# A minibinder interface on bacterial aspartate 1-decarboxylase

The starting design was a helical minibinder of 63 residues, set against bacterial aspartate 1-decarboxylase.

Target sequence: MLRAFLRSKIHRATVTHVDVEYEGSLSLDEDLMTAAGLWPFERIDVWNVSNGERFSTYIIRGEKGSRQVGVYGAAGRKVKVGDIIIIAAYAYLEDDEVEFFTPKIVLMEEGNRIGRVK

Starting binder: GEEEIRALLRELMREYGLDFSEEQVERFMAKFLKKAEELSPEELEAYMRKSAEVQARFFGRRR

Predicted structure:
């Protein structure tokens, strides 16, 4: 039986760009994607700590080293530049995989520097 | 012992292309040391290998 489990979480990233008119959903600095084990077009859930909004979207690749977190298209209505967000991705696990899987958690620091990875 | 289990974990990380932070290594070590209380050495190796295999399905990148 497949069950959805947290696979990866980026904790308290800062939104750096918003454009409701642009196509796409959420752009992440490629270094952040690598640290979190995230792939382009992967579905994510986003929780806005600053305003309580929640939405689902997908990742597009952002410029490596930019520290950007860009929210584009309709999702841009749910964030402002400077908002603090949590980004979560999920995996589908079989019952016999659950004991052997540990999610990856990236704790962000100021300026969207990568902090602890646990 | 602990040193042998850590060496195996590092070997499995290389084999499966897993790039763990030191904090992640210590969390996995804590789990495997606990399991070593219940499992024979051969069973523990199989357990650790299965853990690496599952982890690699979701986080393994290029070798």
């Amino acid at each position: 039986m497949l069950r959805a489990f947290l696979r990866s979480k980026i904790h308290r990233a800062t939104v750096t760009h918003v454009d409701v008119e642009y196509e796409g959903s959420l752009s992440l600095d490629e270094d952040l994607m690598t640290a979190a084990g995230l792939w382009p077009f992967e579905r994510i859930d986003v929780w806005n700590v600053s305003n309580g909004e929640r939405f689902s979207t997908y990742i597009i690749r952002g410029e490596k080293g930019s520290r950007q977190v860009g929210v584009y298209g309709a999702a841009g209505r749910k964030v402002k530049v400077g908002d603090i967000i949590i980004i979560a991705a999920y995996a589908y696990l079989e019952d016999d995989e659950v004991e052997f899987f540990t999610p990856k958690i990236v704790l962000m620091e100021e300026g969207n520097r990568i902090g602890r990875v646990k | 012992g602990e040193e042998e289990i850590r060496a195996l974990l590092r070997e499995l990380m290389r084999e499966y292309g897993l790039d763990f932070s030191e904090e992640q290594v210590e969390r996995f070590m804590a789990k495997f040391l606990k399991k070593a209380e219940e499992l024979s050495p051969e069973e523990l190796e199989a357990y650790m290998r299965k853990s690496a295999e599952v982890q690699a399905r979701f986080f393994g990148r290029r070798r």

All structures and changes in binding were predicted by computer, with nothing measured in the lab.

Binder helix 3 laid Tyr47, Lys50, Val54, Phe58 and Phe59 across a largely hydrophobic patch around target Leu93, Phe100 and Phe101. Helix 2 ran from target Arg116, Val117 and Lys118 to target Glu99, with a salt bridge at either end. Each round mutated the baseline, meaning the best binder so far, and mutations were carried forward only where stated.

## The helix 3 face and its helix 2 flank

Round 1 changed arginine 57 to glutamate and phenylalanine 59 to serine. Arg57 had formed a salt bridge with target Glu97, while Phe59 had rested against target Arg7, Gly37, Phe101 and Lys104. Versus the baseline, this variant was probably a far weaker binder. Glu57 put a negative charge beside target Glu97, and Ser59 made only a backbone hydrogen bond to target Arg7. Repulsion and lost aromatic packing could both have contributed.

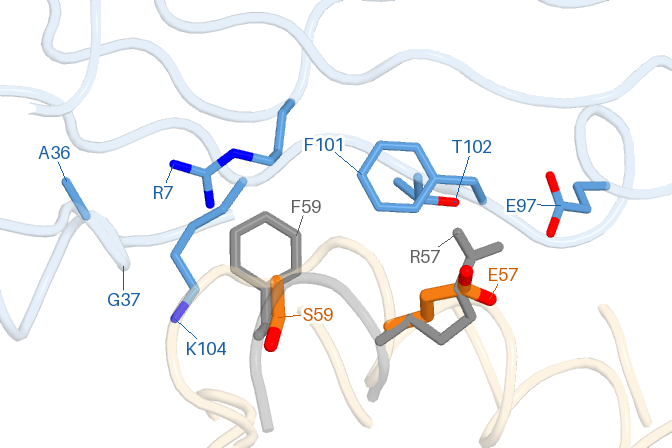
Arginine 57 to glutamate and phenylalanine 59 to serine, with old side chains gray, new ones orange, and target residues including Arg7, Glu97 and Phe101 blue. Dashes in these pictures mark polar contacts in a single prediction; a bond that most other predictions lack is treated as absent in the text.

Round 2 changed lysine 50 to glutamine and phenylalanine 58 to glutamate. Lys50 had leaned on target Phe100, and Phe58 on target Arg7, Ala91, Leu93 and Phe101. Much weaker binding was computed for the pair. The variant could not be placed reliably, so its contacts were unknown, though a carboxylate would plausibly be a poor substitute for a ring among nonpolar side chains.

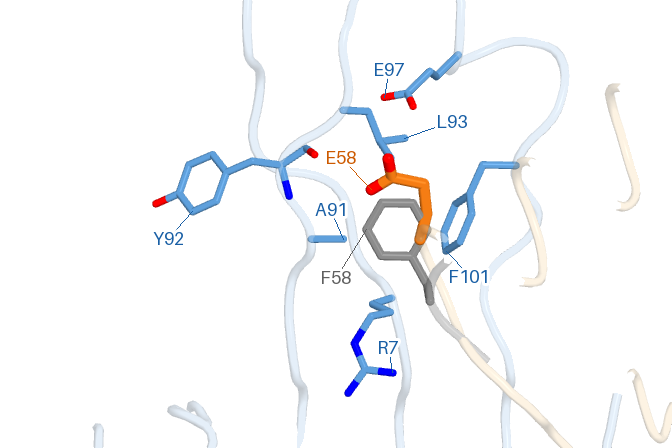
Phenylalanine 58 to glutamate, overlaid on the earlier pose, near target Arg7, Ala91, Leu93 and Phe101.

Round 3 changed glutamate 23 to glycine and valine 54 to glycine. Glu23 had paired with target Arg116 and touched Lys118, while Val54 had sat against target Glu97, Phe100 and Phe101. With these mutations, engagement with the target was likely impaired. Both glycines made only faint contact, and binder residues 19, 21 and 22 picked up hydrogen bonds. Lost side-chain contacts and glycine's tendency to loosen helices were both possible causes.

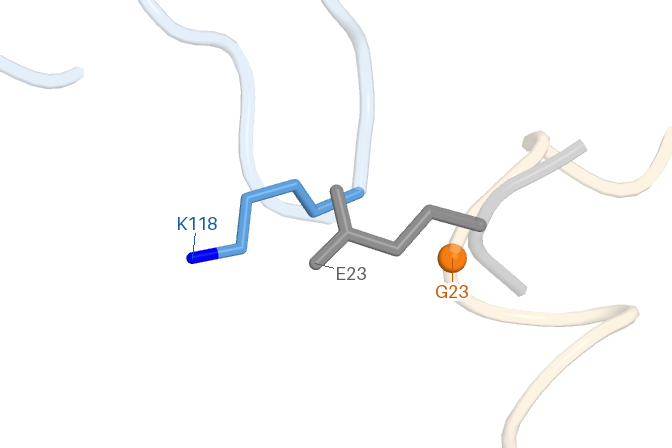
Glutamate 23 to glycine near target Lys118, with the old binder overlaid on the new pose.

Round 4 changed lysine 31 to tyrosine in helix 2, where the lysine had hydrogen-bonded to the backbone of target Glu99. Following the mutation, predicted binding was reduced. Tyr31 only grazed that glutamate, suggesting that the rigid ring could not place a donor where the flexible lysine had.

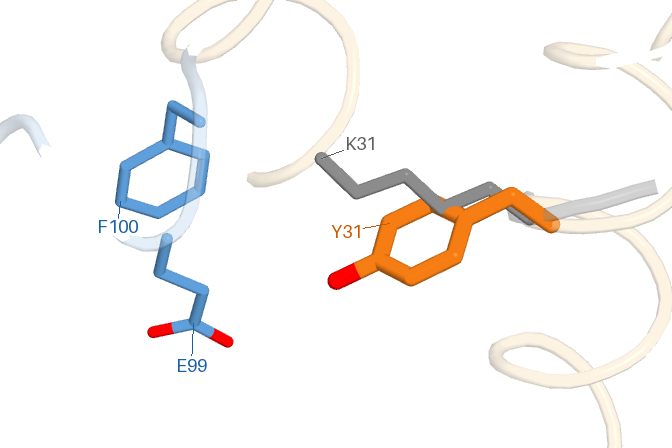
Lysine 31 to tyrosine beside target Glu99 and Phe100.

Round 5 changed glutamine 55 to alanine in helix 3. Gln55 had touched target Phe101 and hydrogen-bonded to the backbone of target Thr102. The binder bearing alanine was predicted to stick far worse than the baseline. Ala55 kept no consistent contact, presumably because a methyl group could neither reach the target loop nor bond to it.

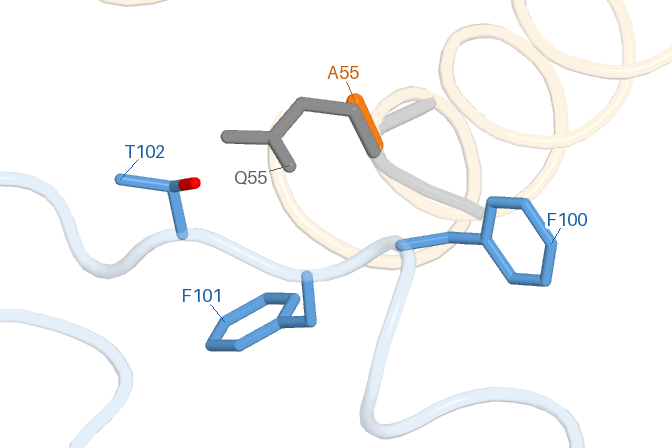
Glutamine 55 to alanine beside target Phe100, Phe101 and Thr102.

## The charged edges and the target's Thr102 loop

Round 6 changed arginine 57 to lysine, at the salt bridge with target Glu97. The modelled interface was better than the baseline's, and Lys57 was carried forward. Lysine formed the same salt bridge, so the contacts did not explain the gain.

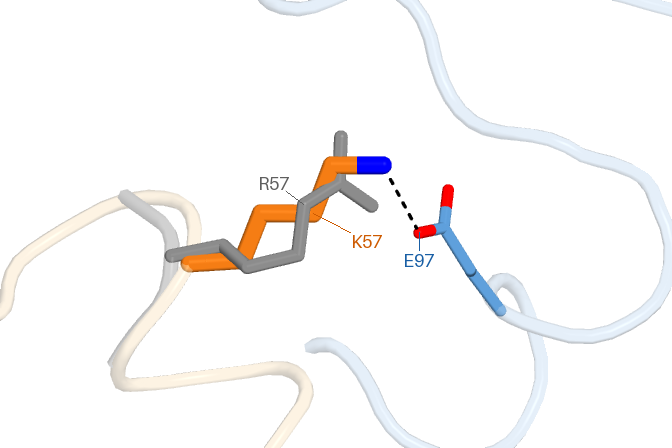
Arginine 57 to lysine opposite target Glu97.

Round 7 changed glutamine 24 to glutamate and arginine 27 to glutamine in helix 2. Both old residues had touched target Lys118, and Gln24 also target Val117. Versus the baseline, the variant was predicted to be the stronger binder, and both mutations were kept. Those contacts remained, and Glu24 added a salt bridge to target Lys104. A more negative helix plausibly suited the two target lysines, although this round did not separate the mutations.

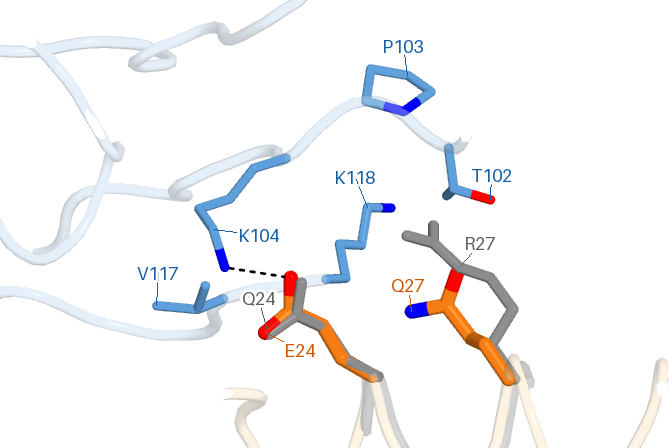
Glutamine 24 to glutamate and arginine 27 to glutamine near target Lys104, Val117 and Lys118.

Round 8 changed glutamine 55 to isoleucine, at the hydrogen bond to the target's Thr102 backbone. Computed binding was weaker. Ile55 merely brushed target Phe100, and its nonpolar bulk apparently could not stand in for the amide's hydrogen bond.

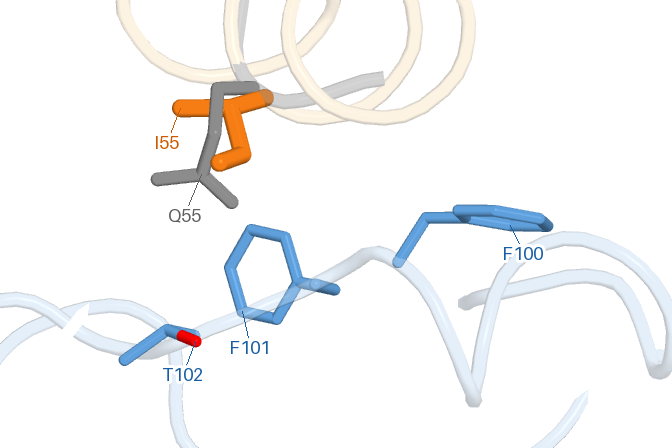
Glutamine 55 to isoleucine beside target Phe100, Phe101 and Thr102.

Round 9 changed glutamate 24 to methionine and glutamine 27 back to arginine. Glu24 had paired with target Lys104, and Gln27 had lain against target Lys118. On taking these mutations, the binder was expected to engage less well. Met24 touched target Lys104, Val117 and Lys118 without a charge pair, while Arg27 made only glancing contacts. The missing salt bridge, the restored positive charge or both may have been responsible.

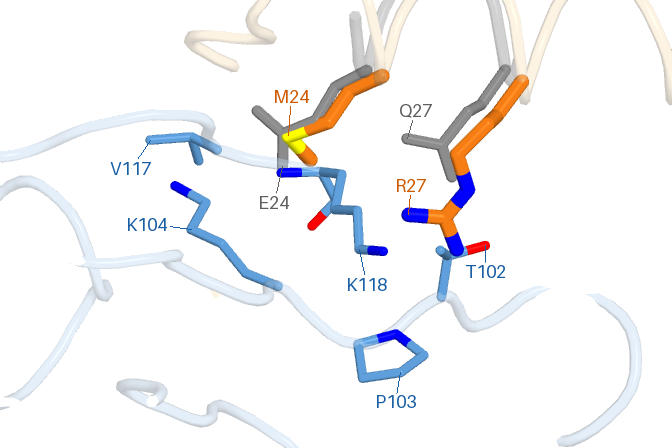
Glutamate 24 to methionine and glutamine 27 to arginine near target Thr102, Lys104 and Lys118.

Round 10 changed glutamate 24 back to glutamine and valine 54 to lysine. Glu24 had bridged to target Lys104, and Val54 had contacted target Glu97, Phe100 and Phe101. Afterward, predicted binding was sharply reduced. Gln24 lost its bridge, while Lys54 gained one to target Glu97 but left target Phe101. The new charge pair apparently did not repay the combined losses.

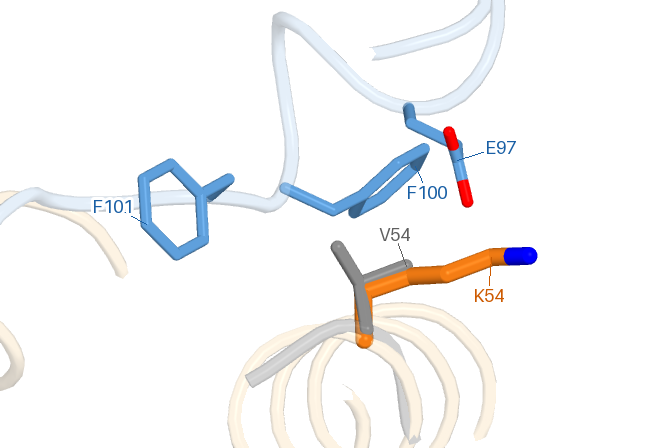
Valine 54 to lysine among target Glu97, Phe100 and Phe101.

## The aromatic patch and its surroundings

Round 11 changed phenylalanine 58 to tyrosine. The ring had nestled among target Arg7, Ala91, Leu93, Glu97 and Phe101. The tyrosine variant was predicted to stick about as well as the baseline, which retained Phe58. Tyr58 added hydrogen bonds to target Glu97 and the target's Tyr92 backbone, but stopped packing against Arg7. The new bonds may only have offset that loss and the cost of taking a hydroxyl out of water.

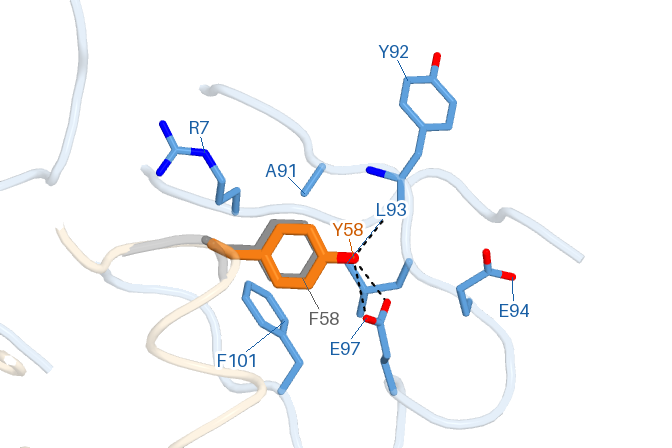
Phenylalanine 58 to tyrosine among target Arg7, Tyr92, Leu93, Glu97 and Phe101.

Round 12 changed glutamate 24 to tryptophan and glutamine 55 to serine. The old residues had bonded to target Lys104 and the target's Thr102 backbone, respectively. The modelled interface was far worse than the baseline's. Trp24 lay against target Lys104 alone, and Ser55 scarcely reached target Phe100. Removing two polar anchors at once probably accounted for the drop.

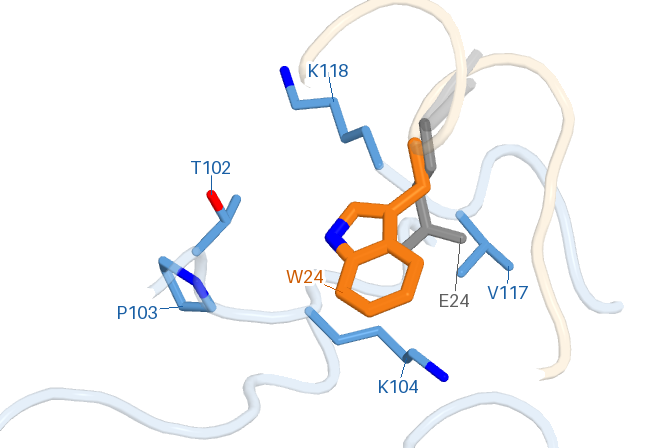
Glutamate 24 to tryptophan near target Lys104, Val117 and Lys118.

Round 13 changed phenylalanine 28 to histidine in helix 2 and serine 51 to threonine in helix 3. Phe28 had rested on target Thr102, and Ser51 had grazed target Phe100. This variant was probably a stronger binder than the baseline, and both mutations were carried forward. His28 and Thr51 touched those same partners only lightly, so the contacts offered no clear explanation, and neither mutation could be credited alone.

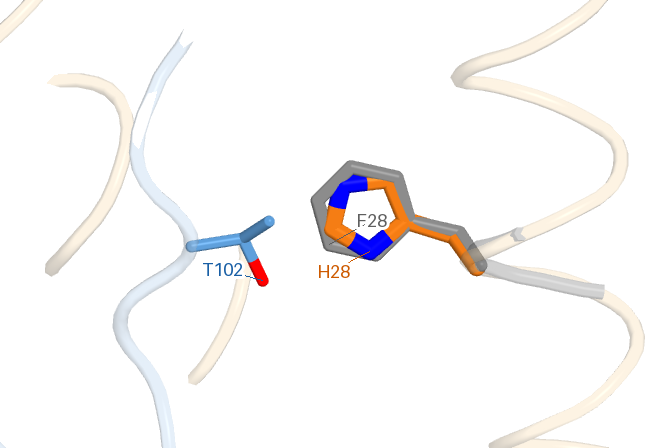
Phenylalanine 28 to histidine beside target Thr102.

Round 14 changed lysine 50 to proline, where helix 3 met target Phe100. Much weaker binding was computed. Pro50 still touched that ring, so the cause may have lain in the backbone: proline lacks the amide hydrogen that helical bonding needs and could have strained the helix.

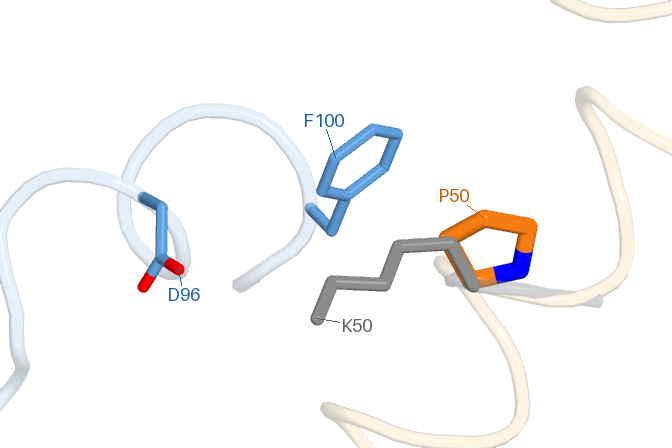
Lysine 50 to proline near target Asp96 and Phe100.

Round 15 changed threonine 51 to tyrosine and arginine 62 to lysine. Thr51 had skimmed target Phe100, while Arg62, in the binder's tail, had no lasting partner. With both mutations, engagement was likely impaired. Tyr51 pressed against target Phe100 and hydrogen-bonded to target Thr102, and Lys62 stayed free. However, binder Lys31 and Tyr47 each lost an interaction with target Glu99, and binder Gln27 left target Lys118, so the large ring may have displaced its neighbors.

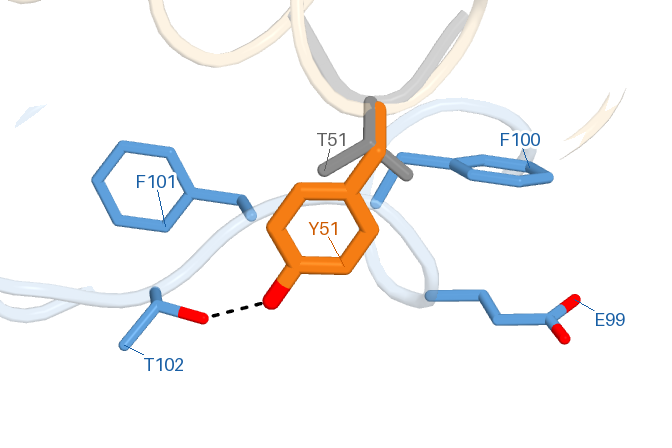
Threonine 51 to tyrosine near target Glu99, Phe100 and Thr102.

## The target's Lys104 and Glu97 sites

Round 16 changed glutamate 24 to tyrosine and histidine 28 to threonine. Glu24 had contacted target Lys104, Val117 and Lys118, and His28 had brushed target Thr102. Following these mutations, modelled binding was reduced. Tyr24 lay against target Thr102 instead, and Thr28 had no stable contact. Binder Asp19 and Phe20 reached target Lys104, but seemingly did not make up for the lost interactions.

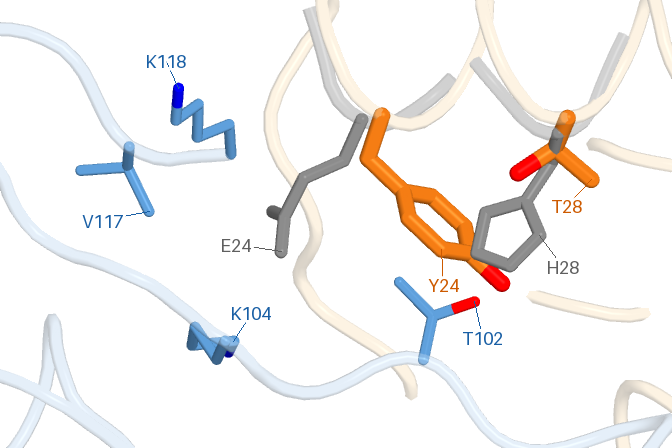
Glutamate 24 to tyrosine and histidine 28 to threonine near target Thr102, Lys104, Val117 and Lys118.

Round 17 changed glutamate 24 to methionine and lysine 57 back to arginine. The old residues had formed salt bridges with target Lys104 and Glu97, respectively. This binder was predicted to stick worse than the baseline. Met24 kept the packing but not the bridge, whereas Arg57 kept the bridge but not the packing. Either could have mattered, and round 6 had already favored lysine at 57.

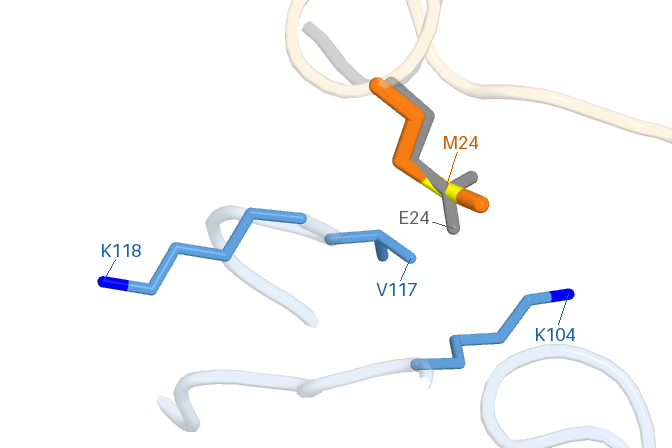
Glutamate 24 to methionine near target Lys104, Val117 and Lys118.

Round 18 changed glutamate 24 to aspartate and valine 54 to alanine. Glu24 had paired with target Lys104, and Val54 had sat among target Glu97, Phe100 and Phe101. The predicted interface was far worse than the baseline's. Asp24 made no salt bridge, Ala54 retained only the two phenylalanines, and hydrogen bonds from binder Lys31 and Tyr47 to target Glu99 disappeared. Each replacement kept its chemical class, suggesting that length mattered at one or both positions.

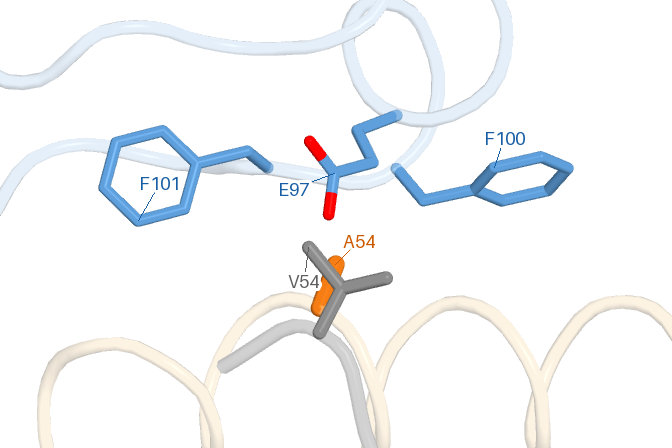
Valine 54 to alanine among target Glu97, Phe100 and Phe101.

## The whole interface

The best design came from round 13 and was predicted to bind far better than the start. It carried glutamine 24 to glutamate, arginine 27 to glutamine, phenylalanine 28 to histidine, serine 51 to threonine and arginine 57 to lysine.

Final binder: GEEEIRALLRELMREYGLDFSEEEVEQHMAKFLKKAEELSPEELEAYMRKTAEVQAKFFGRRR

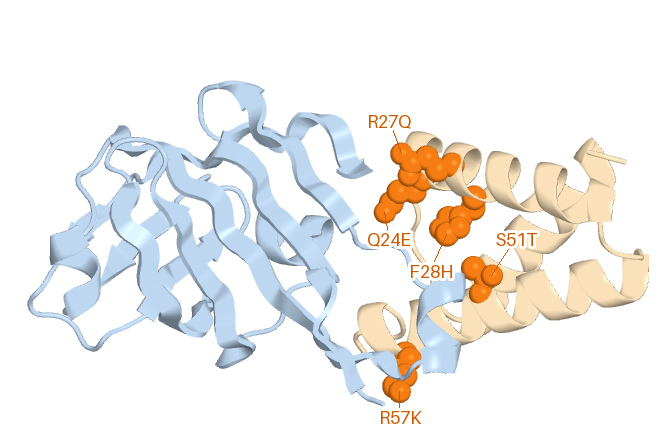
The final complex, with the target pale blue, the binder pale orange and side chains that differ from the start as orange spheres.

The predictions favored a hydrophobic center on helix 3, with binder Val54, Phe58 and Phe59 covering the patch around target Phe101. Tyrosine was tolerated at 58. Around that center, they favored polar side chains of the proper reach: binder Gln55 for the target's Thr102 backbone, Lys31 for its Glu99 backbone, Lys57 for its Glu97, and Glu24 for its Lys104. Gln27, His28 and Thr51 belonged to the favored binder, but their separate contributions were unresolved.

The predictions disfavored proline at 50, tyrosine at 31 and losing the amide at 55. On the less direct evidence of paired mutations, they also argued against acids at 57 or 58, serine at 59, glycine at 23, a bulky ring at 51, smaller or charged residues at 54, and neutral or shorter replacements for Glu24.